The starting design is a 70-residue minibinder with three helices. It sits with helices 1 and 2, and the loop after helix 2, against its target, a cyclophilin TM1367-like domain-containing protein from Nitrososphaerota.

Target sequence: MVPVLLEFKGLGSVKAELVESLNPKTVAAILKSLPLESTAMRWGDEVYFEIPVSVGEENTKTVMEVGELAYWPPGRAIAIFFGPTPVSESGEPRAYSPCNPVGKVVEGIEVLKKVKSGMLVKLTKLREGA

Starting binder: QSPMAKVLEAQQEVADFARENGNDELKKELRRLFKEFMSLGALYSEEIKREYERELRRLLRRAKREAAAQ

Folding the sequences together gives this model.
Amino acid sequence: MVPVLLEFKGLGSVKAELVESLNPKTVAAILKSLPLESTAMRWGDEVYFEIPVSVGEENTKTVMEVGELAYWPPGRAIAIFFGPTPVSESGEPRAYSPCNPVGKVVEGIEVLKKVKSGMLVKLTKLREGA
Amino acid sequence: QSPMAKVLEAQQEVADFARENGNDELKKELRRLFKEFMSLGALYSEEIKREYERELRRLLRRAKREAAAQ
């Protein structure tokens, strides 16, 4: 697992762990792109942001868990799910289309509930023991 | 703004209106429209995405008219 930090400018930070075994090609590509900056977008209880990574579907799913991070190939984006989205059927976190799971939030999920489209986000790799 | 981004924004607006008004039927209509357009190729076709957005906007306008008549 590789610890990472999402910093939302003017709002706060979210700690997450990238889990290489979930989608090893996708996670490796993400790690090579760090550090990165992007613009967050809000879509129900999902926050996503484009990244300079272009990979296809690997080991996908569409129904997520609260706090799950995934790569969304059509948007070239990392998405973070924390509740219902506009396409949810029973209140479950649900992606617009198949995503490659890459990890989970470990701390600061409440910050995501305050993110609005247009907020700047930085994604950085945390040092071991950070 | 890309056609995909416009679809996501329109979905968000319909979902927000449905939630704010306790309108479960609108939530079901949103899901039905999603399944219909995904089966038509909305993930891949820019033209289908534009039509999907137009249908989402029509759905929202109808729902707003119905709410205002109450």

All structures and binding effects here are model predictions, so experiments might show something different.

On binder helix 1, M4 lies against target W72 and Y96, while L8 nestles among target W43, Y48, W72 and Y96 and makes a backbone hydrogen bond to W43. Binder Q11 touches target P86 and Y96, and binder Q12 leans on target W43 and hydrogen-bonds to the backbone of target G44. Binder A15 and L30 both meet target P86. Along helix 2, F34 covers target V87 and Y96, M38 also reaches Y96, and R31 and K35 meet target E89, the lysine through a salt bridge. In the binder's loop, L43 rests on target P74, Y96 and S97. Each step mutates the baseline, the best binder so far.

Step 1 is M4R/L8F/L43Q, and given these mutations the model expects greatly diminished binding. It cannot place the variant on the target with confidence, so there are no new contacts to read. All three original side chains are nonpolar and touch target Y96. A charge, a rigid ring and a polar amide may suit that largely aromatic surface poorly, though their effects cannot be separated.

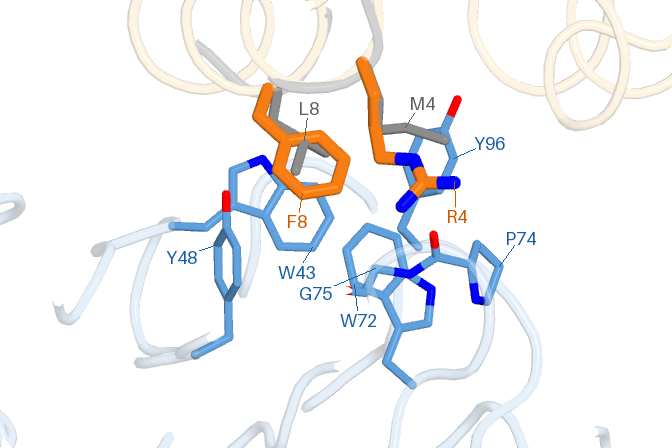
L8F and M4R, with the variant laid onto the earlier pose, near target W43, Y48, W72 and Y96 (old side chains gray, new ones orange, target residues blue). The close-ups each come from a single predicted structure, whose polar contacts are dashed; the discussion ignores those that don't recur across predictions.

Step 2 makes the Q12V/A15M/A42N variant, which is predicted to bind worse. Binder V12 touches target W43 and P86 but has no amide to hydrogen-bond to target G44. Binder M15 spreads over target G44, P84, T85 and P86, and binder N42 finds no lasting partner. Elsewhere, binder R19 gains a salt bridge to target D45, while binder M38 leaves target Y96. The added contacts apparently fail to repay the lost ones.

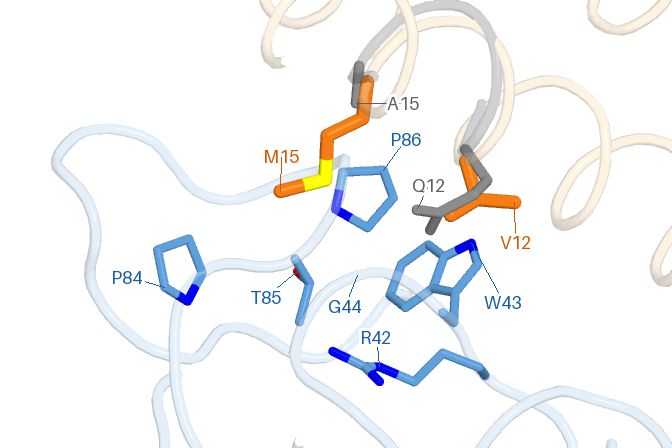
Q12V and A15M beside target W43, G44, P84, T85 and P86.

In step 3, L30V leads to a large loss of predicted affinity. The leucine on helix 2 sits against target P86, whereas the shorter valine only grazes it. Lost reach is a plausible cause, and valine's branching close to the backbone also makes it less comfortable in a helix.

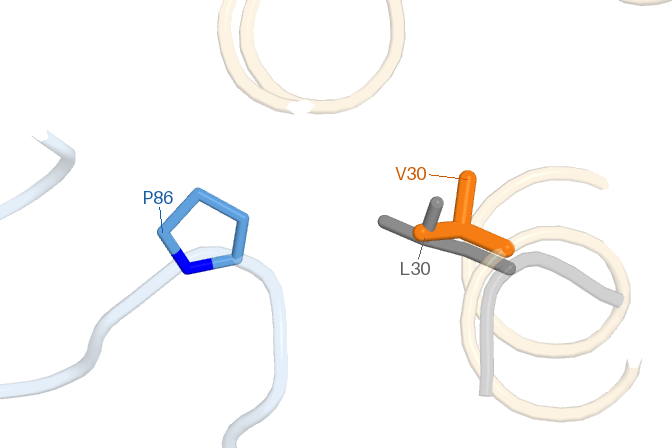
L30V next to target P86.

For step 4, L8M/R32K/M38L, the computed change in binding is a large decrease. Binder M8 keeps all of the leucine's contacts, and position 32 has no lasting target contact either way. Binder L38, however, only brushes target Y96, and target P86 loses binder Q11 and L30 while gaining Q12. Looser packing in these places may explain the result, but no single mutation can be blamed.

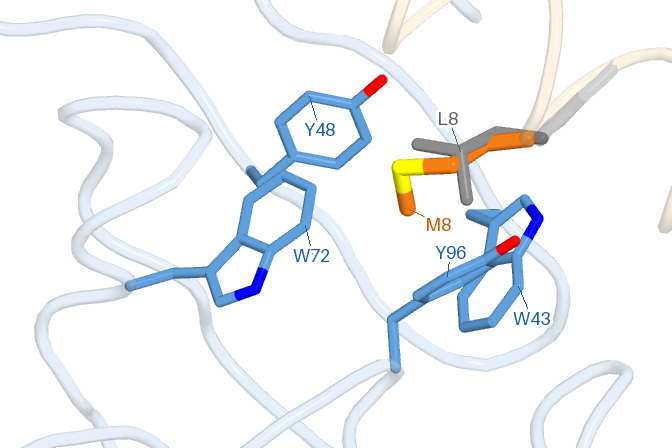
L8M among target W43, Y48, W72 and Y96.

Step 5 places Q12K in the baseline, which shifts predicted binding very unfavorably. The glutamine lies on target W43 and hydrogen-bonds to the backbone of target G44; with lysine, no reliable binding arrangement emerges. A longer, charged side chain is probably a poor substitute for a neutral amide here.

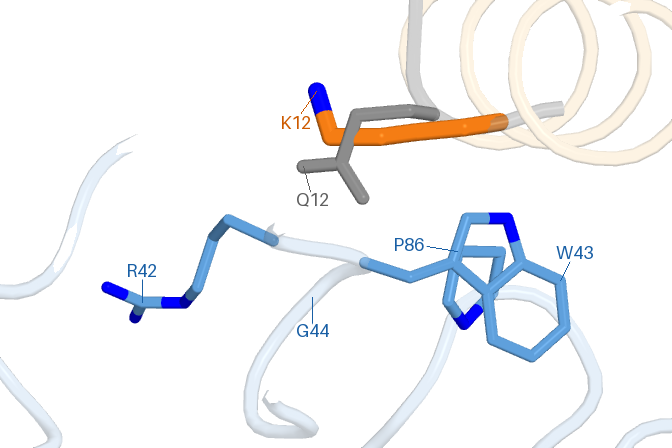
Q12K near target R42, W43, G44 and P86.

Step 6 is M4L/R31H/L43F, which, per the model, greatly lowers affinity. Binder L4 keeps target W72 and Y96 and adds P74, and binder H31 still meets target E89. Binder F43 stays on target Y96 and S97 but trades P74 for P98. These modest changes do not explain so large a drop.

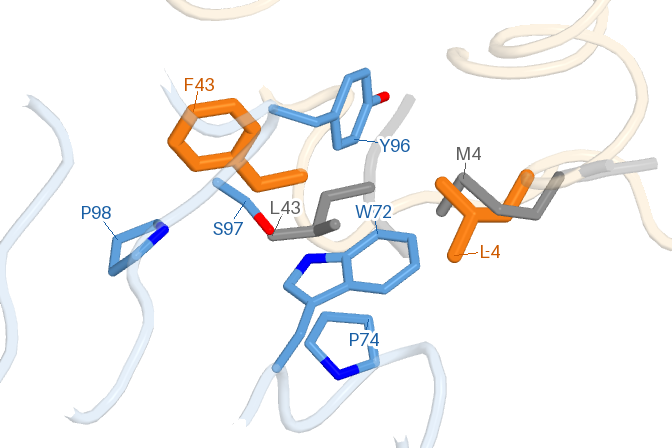
L43F and M4L with target W72, P74, Y96, S97 and P98.

Given M38W in step 7, the model expects much weaker binding. The methionine lies against target Y96, while the tryptophan meets target S97 instead. The bulky indole seems unable to follow the flexible methionine onto the tyrosine, so a larger hydrophobic group need not give better packing.

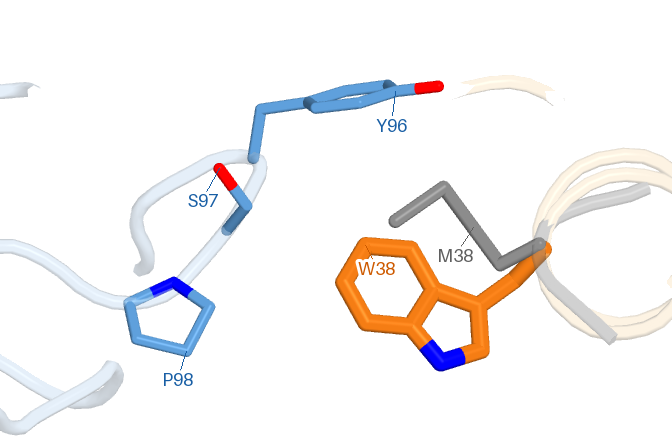
M38W beside target Y96, S97 and P98.

Step 8 makes the F34H variant, and this one is predicted to bind better. Histidine preserves the phenylalanine's packing against target V87 and Y96 and adds a hydrogen bond to the Y96 backbone. Binder R31 also comes into contact with target V87. The likely advantage is a ring that fills similar space while satisfying a polar backbone group, which phenylalanine cannot do. F34H joins the baseline.

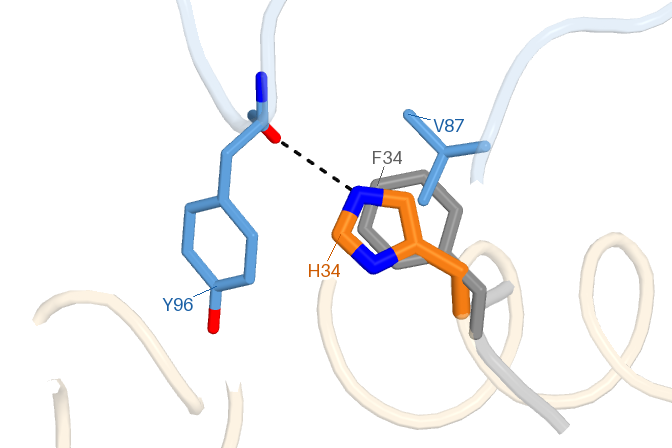
F34H beside target V87 and Y96.

In step 9, Y52L brings a loss of predicted affinity. Both side chains, on binder helix 3, only skim target Y96, but the variant lacks a hydrogen bond that binder Q11 makes to target W43 in the current baseline. The effect may be indirect, with binder Y52 helping to position the helices that face the target.

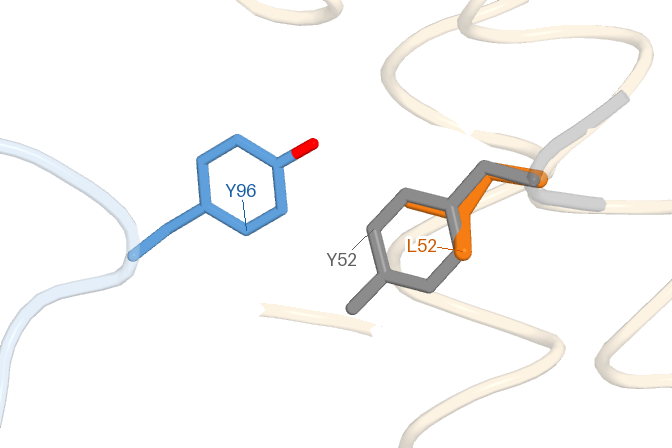
Y52L near target Y96.

For step 10, L8M/R32E/L43A, the computed change in binding is an increase. Binder M8 holds the same aromatic cluster and backbone hydrogen bond as leucine, and E32, like the arginine, has no stable target partner. Binder A43 only grazes target P74 and S97, where leucine sat firmly, yet its neighbors engage: binder A42 makes a backbone hydrogen bond to target Y96, and binder Y44 lies on target P74 and hydrogen-bonds to target E57. Binder R31 lets go of target V87.

The smaller side chain may allow the loop to settle against the target, though none of these mutations is tested alone. All three are carried forward alongside F34H.

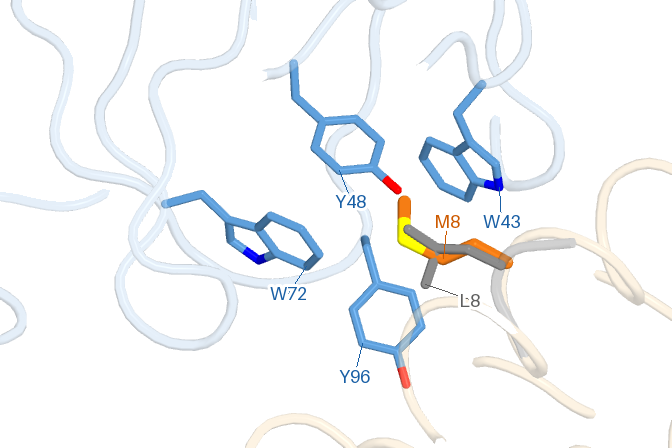
L8M surrounded by target W43, Y48, W72 and Y96.

Step 11 puts Q11L/L30A/Y44Q into the baseline and shifts predicted binding sharply downward. Binder L11 touches target W43, V87 and Y96 but cannot make the glutamine's hydrogen bond to W43. Binder A30 falls short of target P86, echoing the valine in step 3. Binder Q44 loses target E57 and P74, and the backbone bond from binder A42 goes too. Several parts of the interface thus give way together, apparently outweighing new packing by binder M4 and Q12.

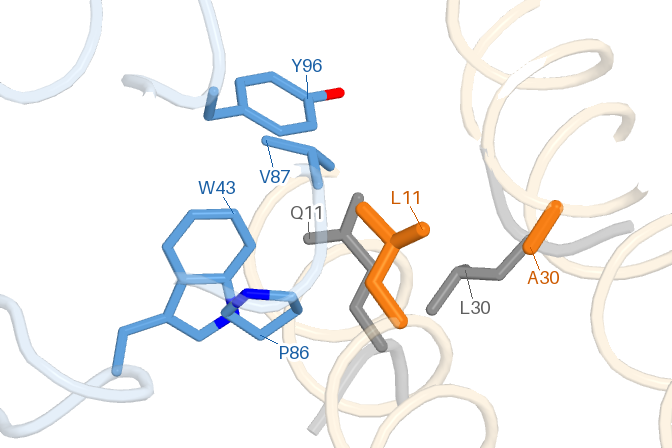
Q11L and L30A with target W43, P86, V87 and Y96.

Step 12 is Y44K, which, according to the model, lowers affinity a great deal. The lysine keeps neither the tyrosine's hydrogen bond to target E57 nor its contact with target P74, and it forms no salt bridge with the glutamate. Binder A42 loses its bond to target Y96, and binder Q11 leaves target W43. This suggests that the tyrosine ring on the proline helps seat more than just its own position.

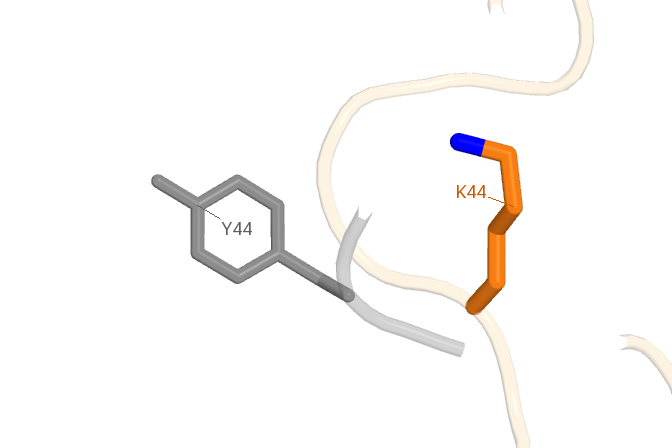
Y44K, with the old binder laid onto the new pose and no target residue close enough to draw.

Given A15E in step 13, the model expects essentially unaltered binding. Glutamate touches target P86 just as alanine does and picks up no charged partner. Presumably the base of the side chain supplies the contact while the carboxylate stays in solvent. The baseline keeps A15.

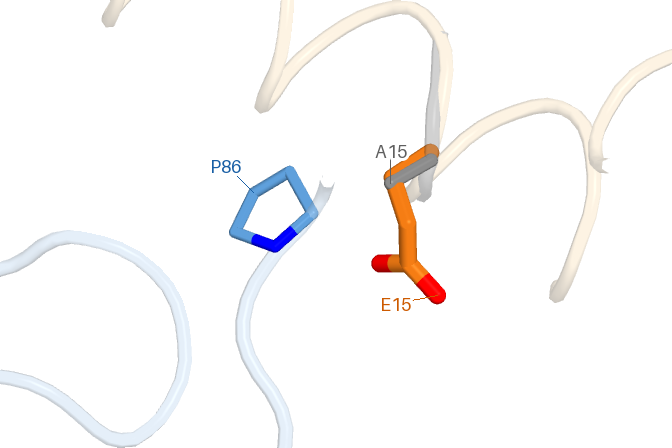
A15E next to target P86.

Step 14 makes the M38L/A43V/Y44F variant, which is predicted to bind less well. Binder L38 keeps target Y96 but drops S97, which the methionine reaches in this baseline. Binder V43 now sits on target P74, while F44, lacking the hydroxyl that bonds to target E57, has no persistent contact. Binder A42 loses its backbone bond, and binder Q11 its packing against target W43. Either the larger residue at 43 or the missing hydroxyl could unsettle the binder's loop.

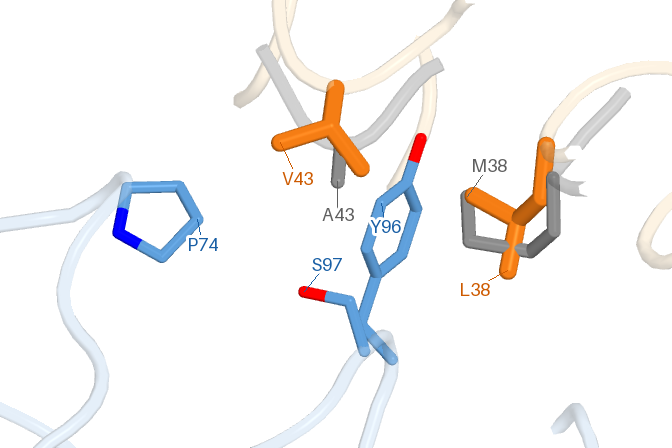
A43V and M38L beside target P74, Y96 and S97.

In step 15, Q11Y gives a large loss in predicted affinity. The tyrosine adds target P86 and V87 to the glutamine's contacts but gives up the hydrogen bond to target W43. Binder A15 and L30 lose target P86, and binder V7 loses target Y96, although binder M4 and Q12 gain some packing. The ring probably makes room for itself at its neighbors' expense.

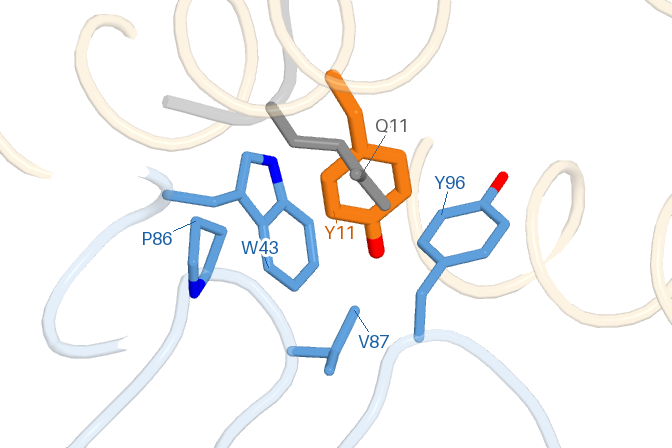
Q11Y among target W43, P86, V87 and Y96.

For step 16, Q11M/K35R/Y44W, computed binding shows about no change. Binder M11 stays against target W43 and Y96 without the hydrogen bond, and binder R35 gives up the salt bridge to target E89. Binder W44 loses the bond to target E57 but covers target P73 and P74. Binder Q12 gains packing against target W43, as does binder Y52 against target Y96. Added nonpolar contact may offset the missing polar interactions, none of which appears indispensable in this combination. The mutations are not carried forward.

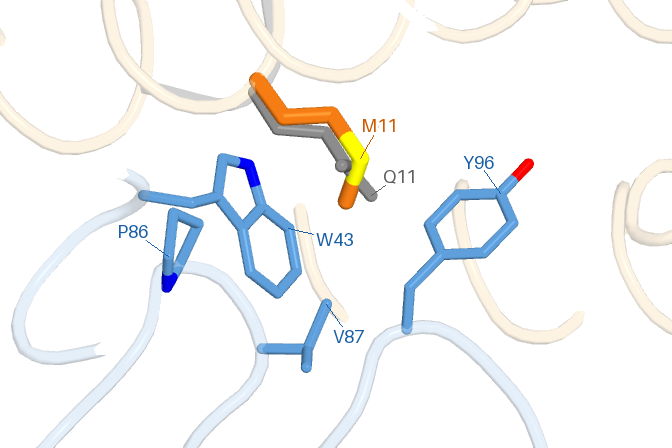
Q11M with target W43, P86, V87 and Y96.

Step 17 introduces Y44H/E46D/I48L, which moves predicted binding far in the unfavorable direction. Binder positions 46 and 48, on helix 3, have no sustained target contact before or after. Binder H44 loses target E57 and P74, binder A42 loses its backbone bond, and binder Q11 comes off target W43. The resemblance to Y44K points toward position 44, although the helix 3 mutations may contribute.

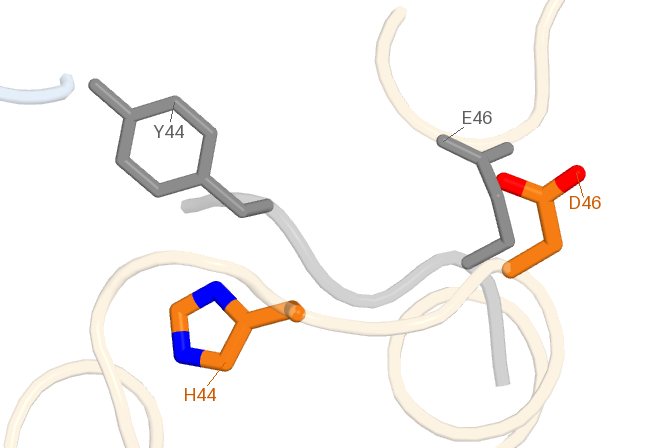
Y44H and E46D, with the old binder laid onto the new pose and no target residue near enough to show.

Step 18 is A43R, which, per the model, cuts affinity steeply. The alanine lightly touches target P74, Y96 and S97, whereas the arginine settles on none of them. Binder A42 and Q11 lose their hydrogen bonds and binder L30 leaves target P86, while binder M4 and Q12 pick up packing. A long, charged side chain likely cannot fit where this loop approaches the target.

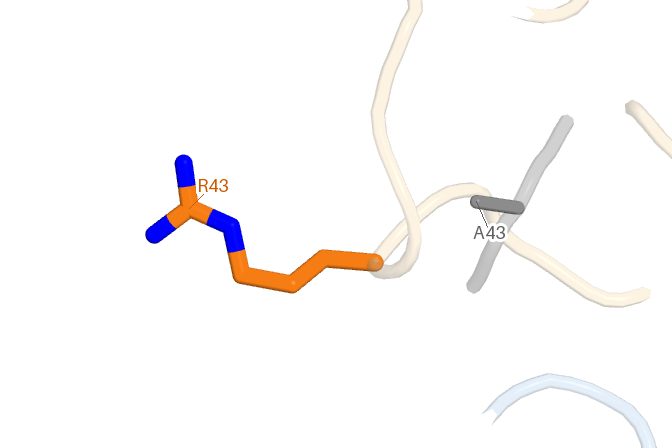
A43R, with the old binder laid onto the new pose and no target residue within drawing distance.

Given Q12V in step 19, the model expects greatly diminished binding. Valine rests against target W43 but forfeits the hydrogen bond to the backbone of target G44. Here the mutation stands alone, unlike in step 2, and together with Q12K it suggests that this site needs the reach and hydrogen bonding of glutamine.

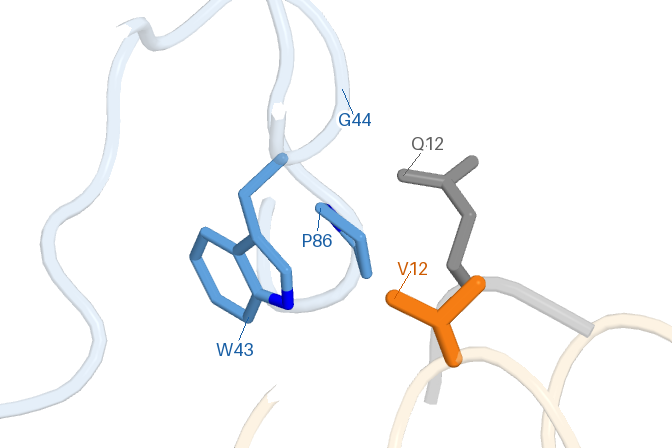
Q12V beside target W43, G44 and P86.

The best design overall is the baseline set in step 10, which carries L8M/R32E/F34H/L43A. It is predicted to bind far better than the starting design, and its interface is modelled with confidence.

Final binder: QSPMAKVMEAQQEVADFARENGNDELKKELRELHKEFMSLGAAYSEEIKREYERELRRLLRRAKREAAAQ

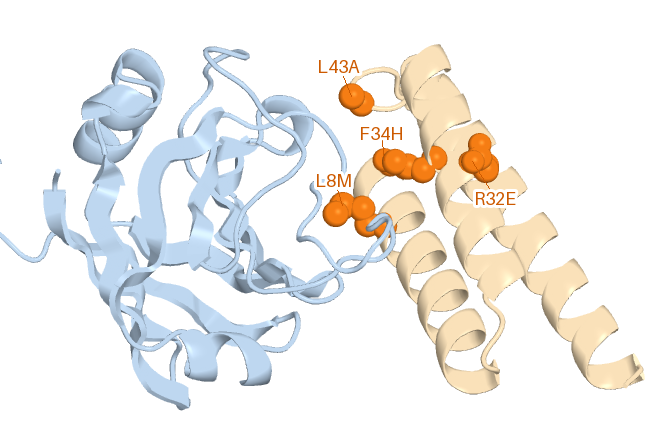
The whole final complex, with the target pale blue, the binder pale orange and the side chains that differ from the start as orange spheres.

The predictions favor a binder that covers the target's aromatic patch of W43, Y48, W72 and Y96 with mostly flexible, nonpolar side chains: methionine at binder positions 4 and 38, and methionine or leucine at 8, supported by V7. Around that patch they favor hydrogen bonds to the target's backbone, from binder Q12 to target G44 and from binder H34 and A42 to target Y96. Target P86 appears to need the full reach of binder L30, whereas binder position 15 accepts alanine or glutamate. In the binder's loop, the preferred pairing is a small alanine at 43 with tyrosine at 44, lying on target P74 and bonding to target E57. Binder W44 and M11, along with loss of the K35 salt bridge, are tolerated when they come together.

On the binder, the predictions argue against replacing Q12 with lysine or valine, shortening L30, putting bulky rings at 11 or 38, placing long positive side chains at 43 or 44, and exchanging Y52 for leucine. They favor side chains that fit while leaving their neighbors' contacts in place.